Minibinder trials against a cyanobacterial UPF0175 protein

The target was a UPF0175 family protein from Cyanobacteriota, possibly a single domain of it. Its binding site spanned two helical stretches and the loop between them.

Target sequence: MSLVISEDLAKASGFSENELFLEIVLMLFQQNKISLGKASELVGLHRMQFQKLLADREICVHYDVNDFQDDLDNIREIK

Starting minibinder, 80 residues: PSAKVDQFLRDREEVAAAHVRTIERRGSRAPEATLQNEAQYLKFLIMIVDMLLEDEPNDEGLQGYRERFASLLERVRAVQ

Predicted starting complex, target first:
Amino acid sequence: MSLVISEDLAKASGFSENELFLEIVLMLFQQNKISLGKASELVGLHRMQFQKLLADREICVHYDVNDFQDDLDNIREIK
Amino acid sequence: PSAKVDQFLRDREEVAAAHVRTIERRGSRAPEATLQNEAQYLKFLIMIVDMLLEDEPNDEGLQGYRERFASLLERVRAVQ
């Protein structure tokens, strides 16, 4: 099932469709519904760019054992 | 450390430091969950650096990252 954001909703909110989508992703992340990695993928940002966006918005980083394992795998490959 | 490892740690230090500054600015108003999440992030970063130090225990750059992450962790704990 896909979610469609209507032009009417976007216009009423004063956000572009992309801005509204970002707000939804940020809300889902803050509610622990999606991981750091999934959130960054959905908004089309590299993970570090997304983390910097969170810092700018003063949004708490939810960093779990899965995120830690991903960082370990990444560091092992670049090492 | 290598340029890629240095970039990896530098990016994460930048983000961690920004969150600590936000927490310090909020002071006693910082939510408990926010303090715990930041402390957990810093503990994991320290664990990553410690794993890297097992291979290169005398790497001064890695030791520097560990010290700075530990300092950030103490700053989070001091906000209480």

On the target, the first stretch presented Arg47, Met48, Gln51 and Lys52, the loop ran through Glu58 to Tyr63, and the second stretch set Asp71 among the hydrophobic Phe68, Leu72, Ile75 and Ile78. The binder lay against this surface with its helices 1 and 2. All structures and binding changes came from computation, and none was measured. Each trial applied several swaps to the best design so far, called the parent.

Trial 1. R12V/L52Y/D55Q gave a large predicted loss. In the parent, Arg12 on helix 1 had touched target Met48 and paired with Asp71, while Leu52 and Asp55 on helix 2 met the target's Ile75 and Lys79 region. The variant could not be placed reliably. Removing the salt bridges to target Asp71 and Lys79 together was a plausible cause.

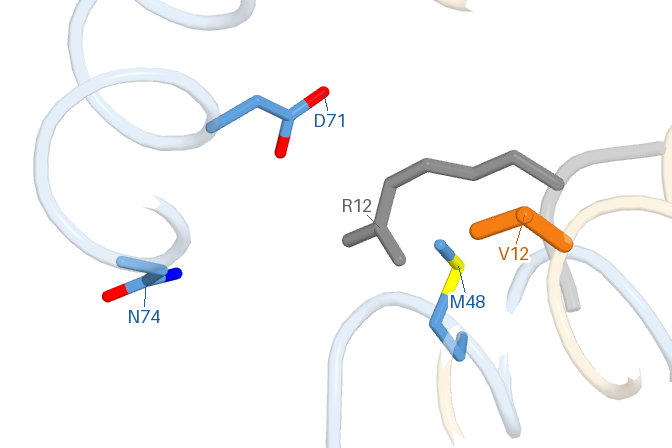
R12V near target Met48, Asp71 and Asn74, with the old side chain gray, the new one orange and target residues blue. Throughout, dashed lines are the polar contacts of just the one model drawn; some don't hold up in repeat predictions, and the text doesn't count them.

Trial 2. K4Y/F8Y/R25D underperformed the parent by a wide margin in silico. Binder Lys4 had rested on target Ile78, Phe8 on target Asp71, Ile75 and Ile78, and Arg25 had paired with target Glu58. No dependable complex emerged, but a hydroxyl on a largely hydrophobic patch and an acid facing another acid could each have been costly.

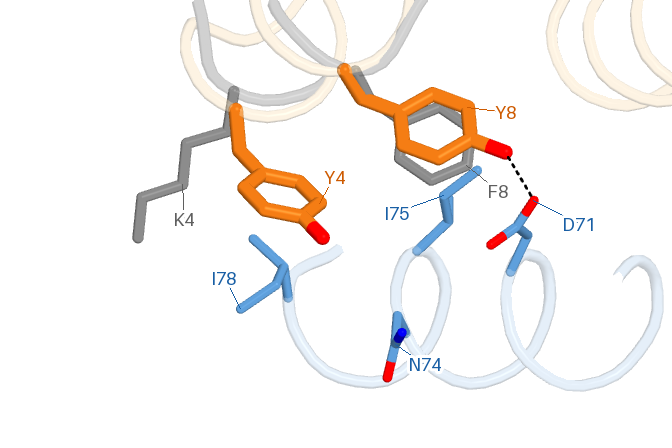
F8Y and K4Y beside target Asp71, Asn74, Ile75 and Ile78.

Trial 3. D11E/H19D/Y41R left predicted binding about level, and the parent stayed. Binder Asp19 and Arg41 both formed hydrogen bonds to the backbone of target Val61. However, binder positions 11 and 14 lost their salt bridges to target Lys52, which may have offset the new hold on the loop.

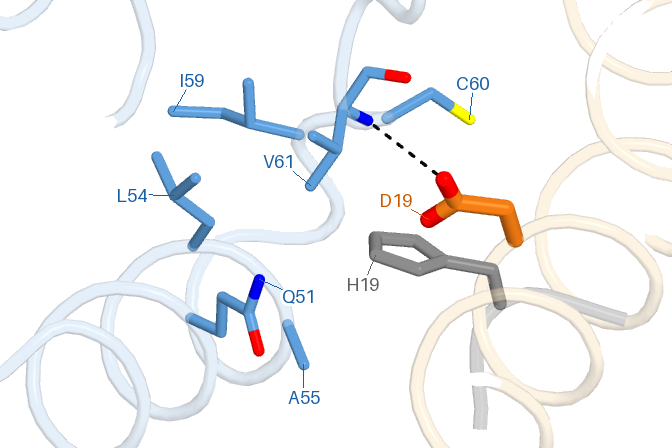
H19D among target Gln51, Ala55, Cys60 and Val61.

Trial 4. Y41H/F44Y roughly matched the parent in silico and was not kept. On helix 2, His41 still lay against target Tyr63 but lacked tyrosine's hydrogen bond to target Gln51. Binder Tyr44 met target Tyr63 and Phe68 as phenylalanine had. Exchanging one ring for another apparently preserved the packing.

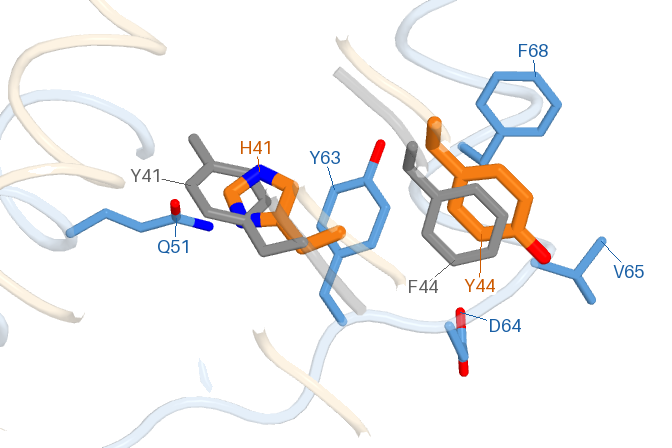
F44Y and Y41H facing target Gln51, Tyr63 and Phe68.

Trial 5. H19E/L35K/F44Y produced a predicted gain and became the parent. On helix 1, His19 had touched target Ala55 and Val61, whereas Glu19 lay along target Cys60 and Val61 and hydrogen-bonded to the Val61 backbone. Loops often expose amide groups that a carboxylate can satisfy. Binder Lys35 made no lasting contact and Tyr44 kept the same partners, so Glu19 seemed the likeliest contributor, though it was not tested alone.

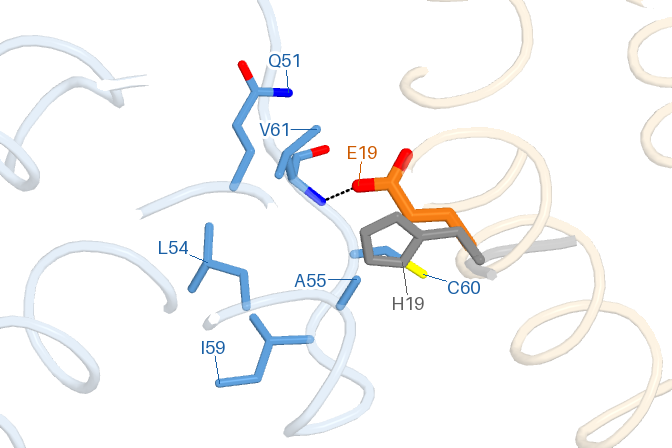
H19E among target Ala55, Ile59, Cys60 and Val61.

Trial 6. With R25Y/Y41S/Y44M came a large predicted loss. The swaps removed the binder charge at 25 that had paired with target Glu58, along with two helix 2 rings near target Tyr63 and Phe68. The new arrangement was too uncertain to read, though serine and methionine would probably cover that aromatic surface less well.

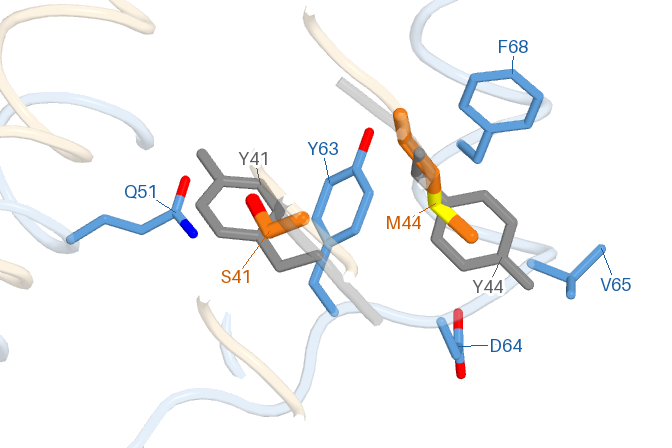
Y44M and Y41S near target Gln51, Tyr63 and Phe68.

Trial 7. F8L/E19L heavily underperformed in silico. Binder Phe8 had spanned target Asp71, Asn74, Ile75 and Ile78, a broad patch for the smaller leucine to fill. At binder position 19, leucine could not reproduce the side-chain hydrogen bond to target Val61. Without a trustworthy structure, both explanations remained inferences.

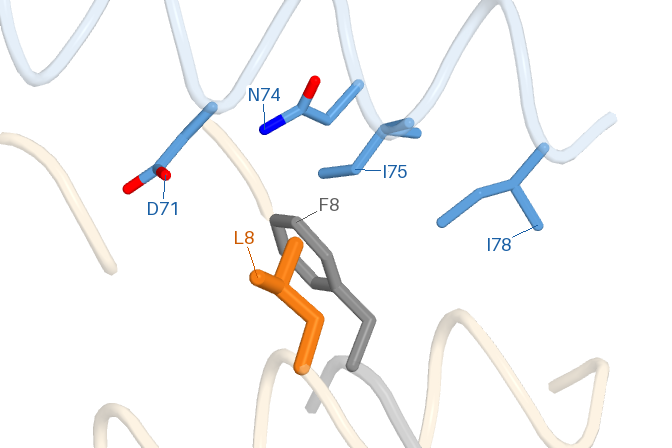
F8L against target Asp71, Asn74, Ile75 and Ile78.

Trial 8. E14M/L52F led to a predicted loss. Binder Met14 touched target Lys52 but gave up glutamate's salt bridge. Binder Phe52 reached target Lys79 as well as Ile75, while binder Val5 lost contact with both. The larger ring may have displaced its neighbor, and new hydrogen bonds from binder Glu19 evidently did not compensate.

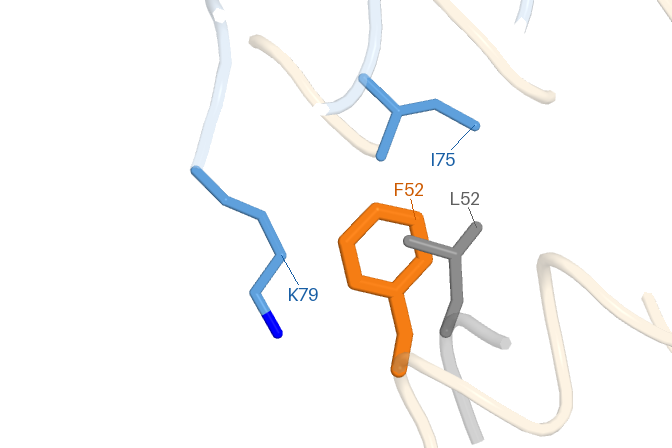
L52F beside target Ile75 and Lys79.

Trial 9. V5M/E19N underperformed the parent in silico. Binder Met5 kept target Ile75 and traded Lys79 for Ile78. Binder Asn19 hydrogen-bonded to target Tyr63 but no longer engaged Cys60 or the Val61 backbone, suggesting that a shorter, neutral side chain held the loop less well.

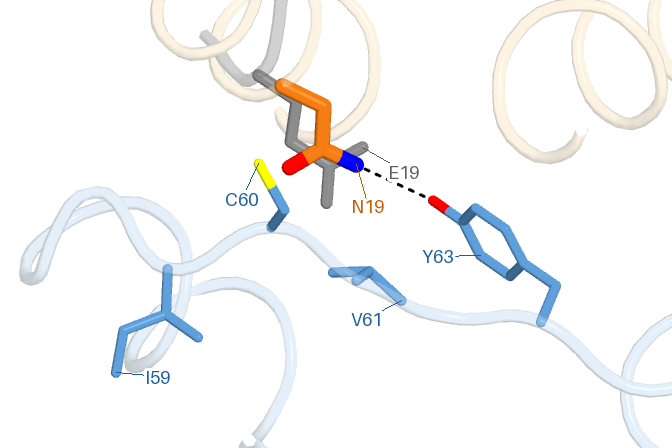
E19N next to target Ile59, Cys60, Val61 and Tyr63.

Trial 10. A30M/E38Q outperformed the parent in silico and was carried forward. Neither binder position had been in steady contact before. Gln38 on helix 2 now hydrogen-bonded to the backbone of target Val61, while Met30, in a binder loop, only grazed target Cys60. Binder Glu19 also added a hydrogen bond to target Tyr63. An amide can donate hydrogen bonds where a carboxylate cannot, which may have complemented Glu19 on the same loop.

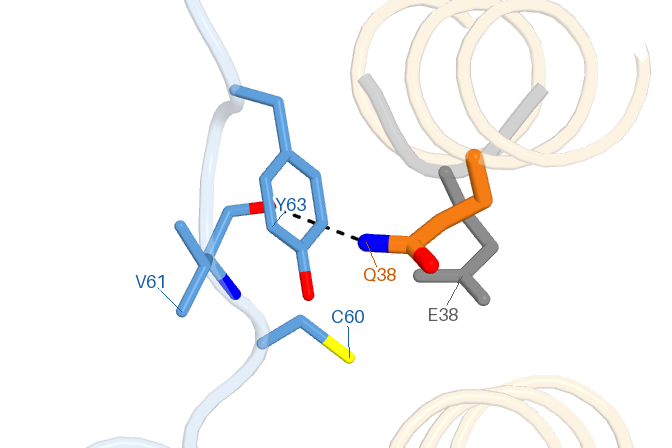
E38Q alongside target Cys60, Val61 and Tyr63.

Trial 11. D11I/Y44L resulted in a predicted loss. Binder Ile11 retained target Met48 but forfeited the salt bridge to Lys52. Binder Leu44 touched target Phe68 and Leu72 without tyrosine's hydrogen bond to the Phe68 backbone, and binder Gln38 let go of target Val61. The missing charge, the missing ring or both could have been responsible.

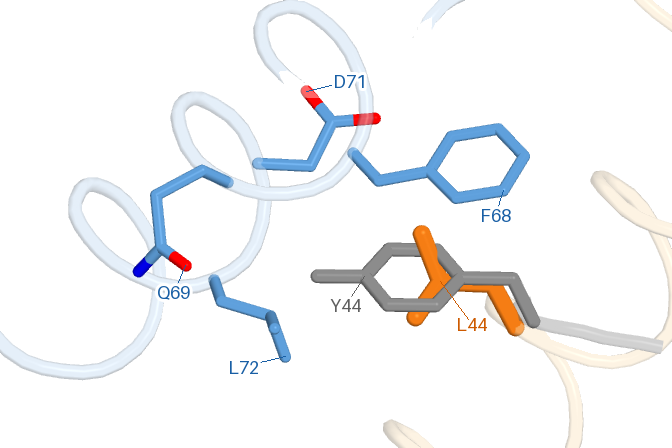
Y44L near target Phe68, Asp71 and Leu72.

Trial 12. Y44F/A70S brought a predicted gain and became the parent. Restoring binder Phe44 sacrificed the hydrogen bond to the backbone of target Phe68, but the ring now sat against target Asp71 and Leu72 as well. Ser70 on helix 3 had no steady partner on the target. Broader packing was the simplest explanation, although an indirect effect of the serine could not be excluded.

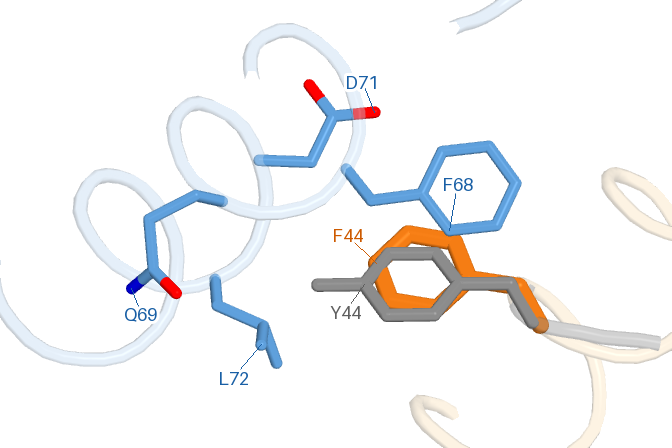
Y44F near target Phe68, Asp71 and Leu72.

Trial 13. For R25L/A33L/F44Q, the predicted loss was large. Binder Leu25 lost the pairing with target Glu58, and Leu33 lost alanine's faint contact with target His62. Binder Gln44 kept only target Phe68, consistent with a polar side chain being a poor substitute for a ring on this mostly hydrophobic surface.

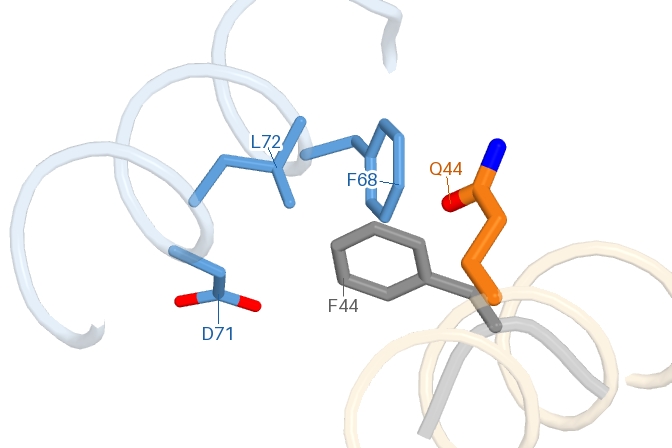
F44Q facing target Phe68, Asp71 and Leu72.

Trial 14. R12M/E14K/T22N sharply underperformed in silico. On helix 1, Arg12 and Glu14 had formed salt bridges with target Asp71 and Lys52, and Thr22 had touched target Glu58 and Cys60. No reliable binding geometry was found. Neutralizing one binder charge and reversing another, next to a target lysine, probably spoiled the electrostatic match.

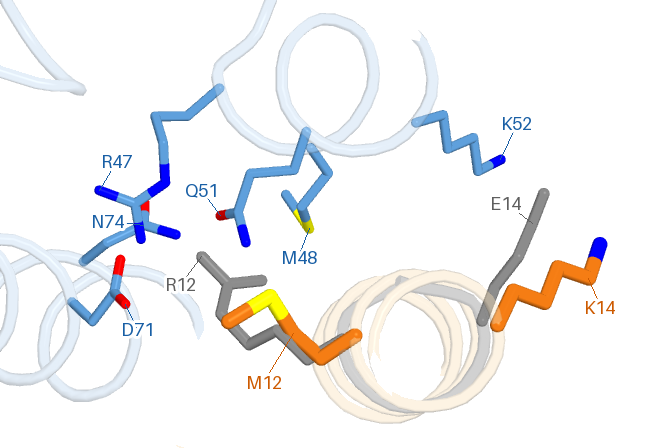
R12M and E14K near target Arg47, Met48, Lys52 and Asp71.

Trial 15. R26Y/Q40L made no clear difference to predicted binding, so the parent was retained. Binder Tyr26 replaced arginine's salt bridge and backbone bond to target Glu58 with a hydrogen bond, and binder Leu40 touched target Phe68 as glutamine had. The charge at 26 may have been dispensable while binder Arg25 remained.

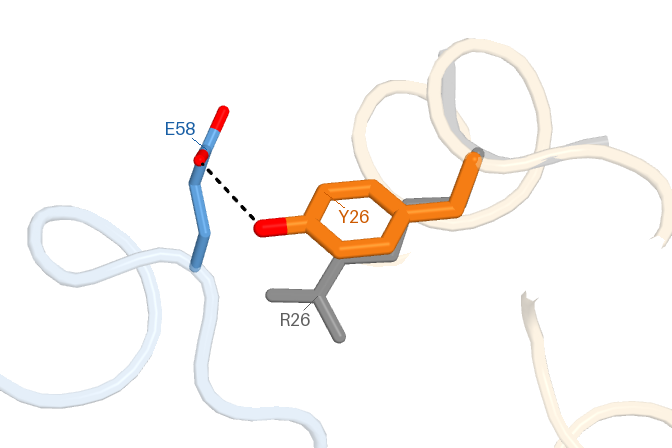
R26Y beside target Glu58.

Trial 16. E19F/T22Y showed a large predicted loss. Binder Phe19 spread over target Leu54, Ala55, Ile59, Cys60 and Val61 but lost the hydrogen bonds to Val61 and Tyr63. Binder Tyr22 kept threonine's partners, while binder Arg26 lost its bond to the backbone of target Glu58. Added hydrophobic contact apparently could not replace polar bonds to the loop.

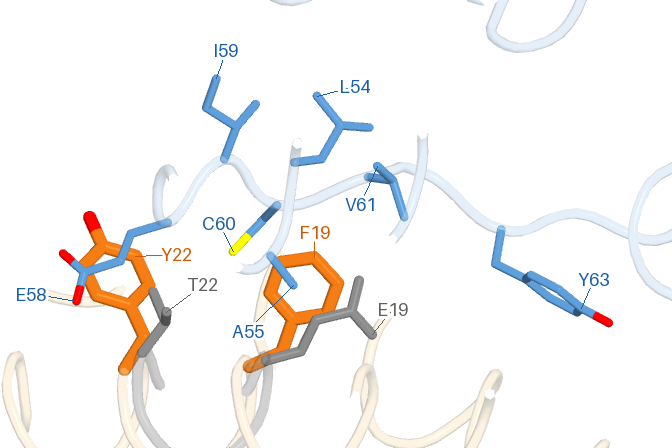
E19F and T22Y among target Ala55, Glu58, Cys60, Val61 and Tyr63.

Trial 17. F8V/R12N/Y41L fell far short of the parent in silico. All three original binder residues had contacted target Asp71: Phe8 by packing, Arg12 by a salt bridge and Tyr41 by a hydrogen bond. Tyr41 had also lain against target Tyr63 and Phe68. The variant had no convincing placement, perhaps because the smaller side chains dismantled this cluster.

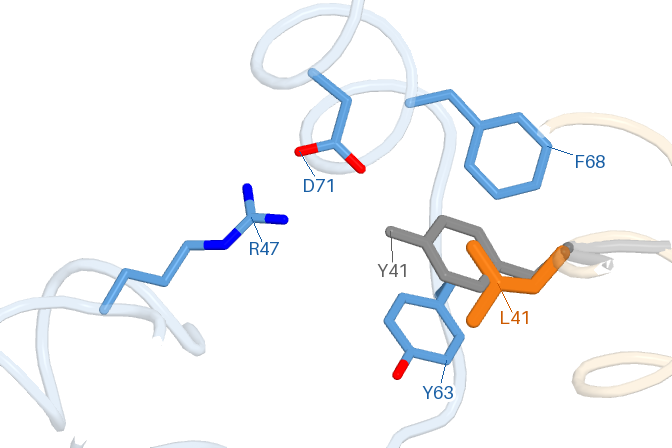
Y41L laid onto the parent's pose, with target Arg47, Tyr63, Phe68 and Asp71.

The best design came from trial 12 and far outperformed the start in silico, with a confidently predicted interface. It carried H19E/A30M/L35K/E38Q/A70S, position 44 having returned to phenylalanine.

Final sequence: PSAKVDQFLRDREEVAAAEVRTIERRGSRMPEATKQNQAQYLKFLIMIVDMLLEDEPNDEGLQGYRERFSSLLERVRAVQ

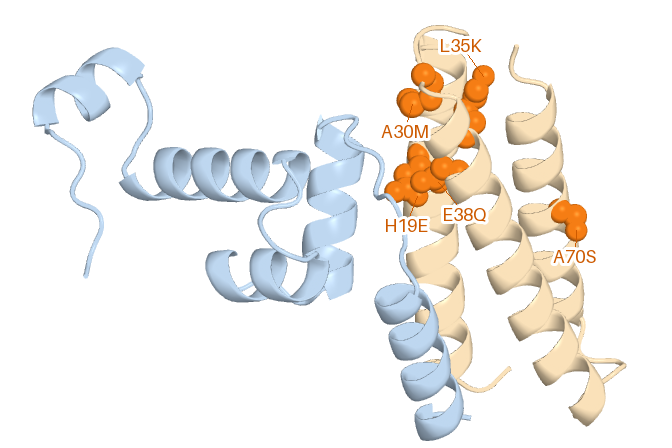
The final complex, with the target pale blue, the binder pale orange and side chains that differ from the start as orange spheres.

Because swaps always came in groups, the preferences of single positions were inferred. The predictions favored aromatic packing along the target helix from Phe68 to Ile78, with phenylalanine at binder position 8 and a ring at 44, where phenylalanine finished ahead of tyrosine. Binder Tyr41 could give way to histidine or arginine, whereas serine and leucine appeared only in large losses. At the target loop, the predictions favored polar side chains able to reach the Val61 backbone, namely binder Glu19 and Gln38.

They also favored complementary charges: binder Arg12 for target Asp71, binder Asp11 and Glu14 for target Lys52, and binder Arg25 for target Glu58. Every variant lacking binder Phe8, Arg12 or Arg25 suffered a large predicted loss. Other binder choices disfavored in silico were hydrophobic residues or asparagine at 19, nonaromatic residues at 44, and bulky rings in place of Leu52.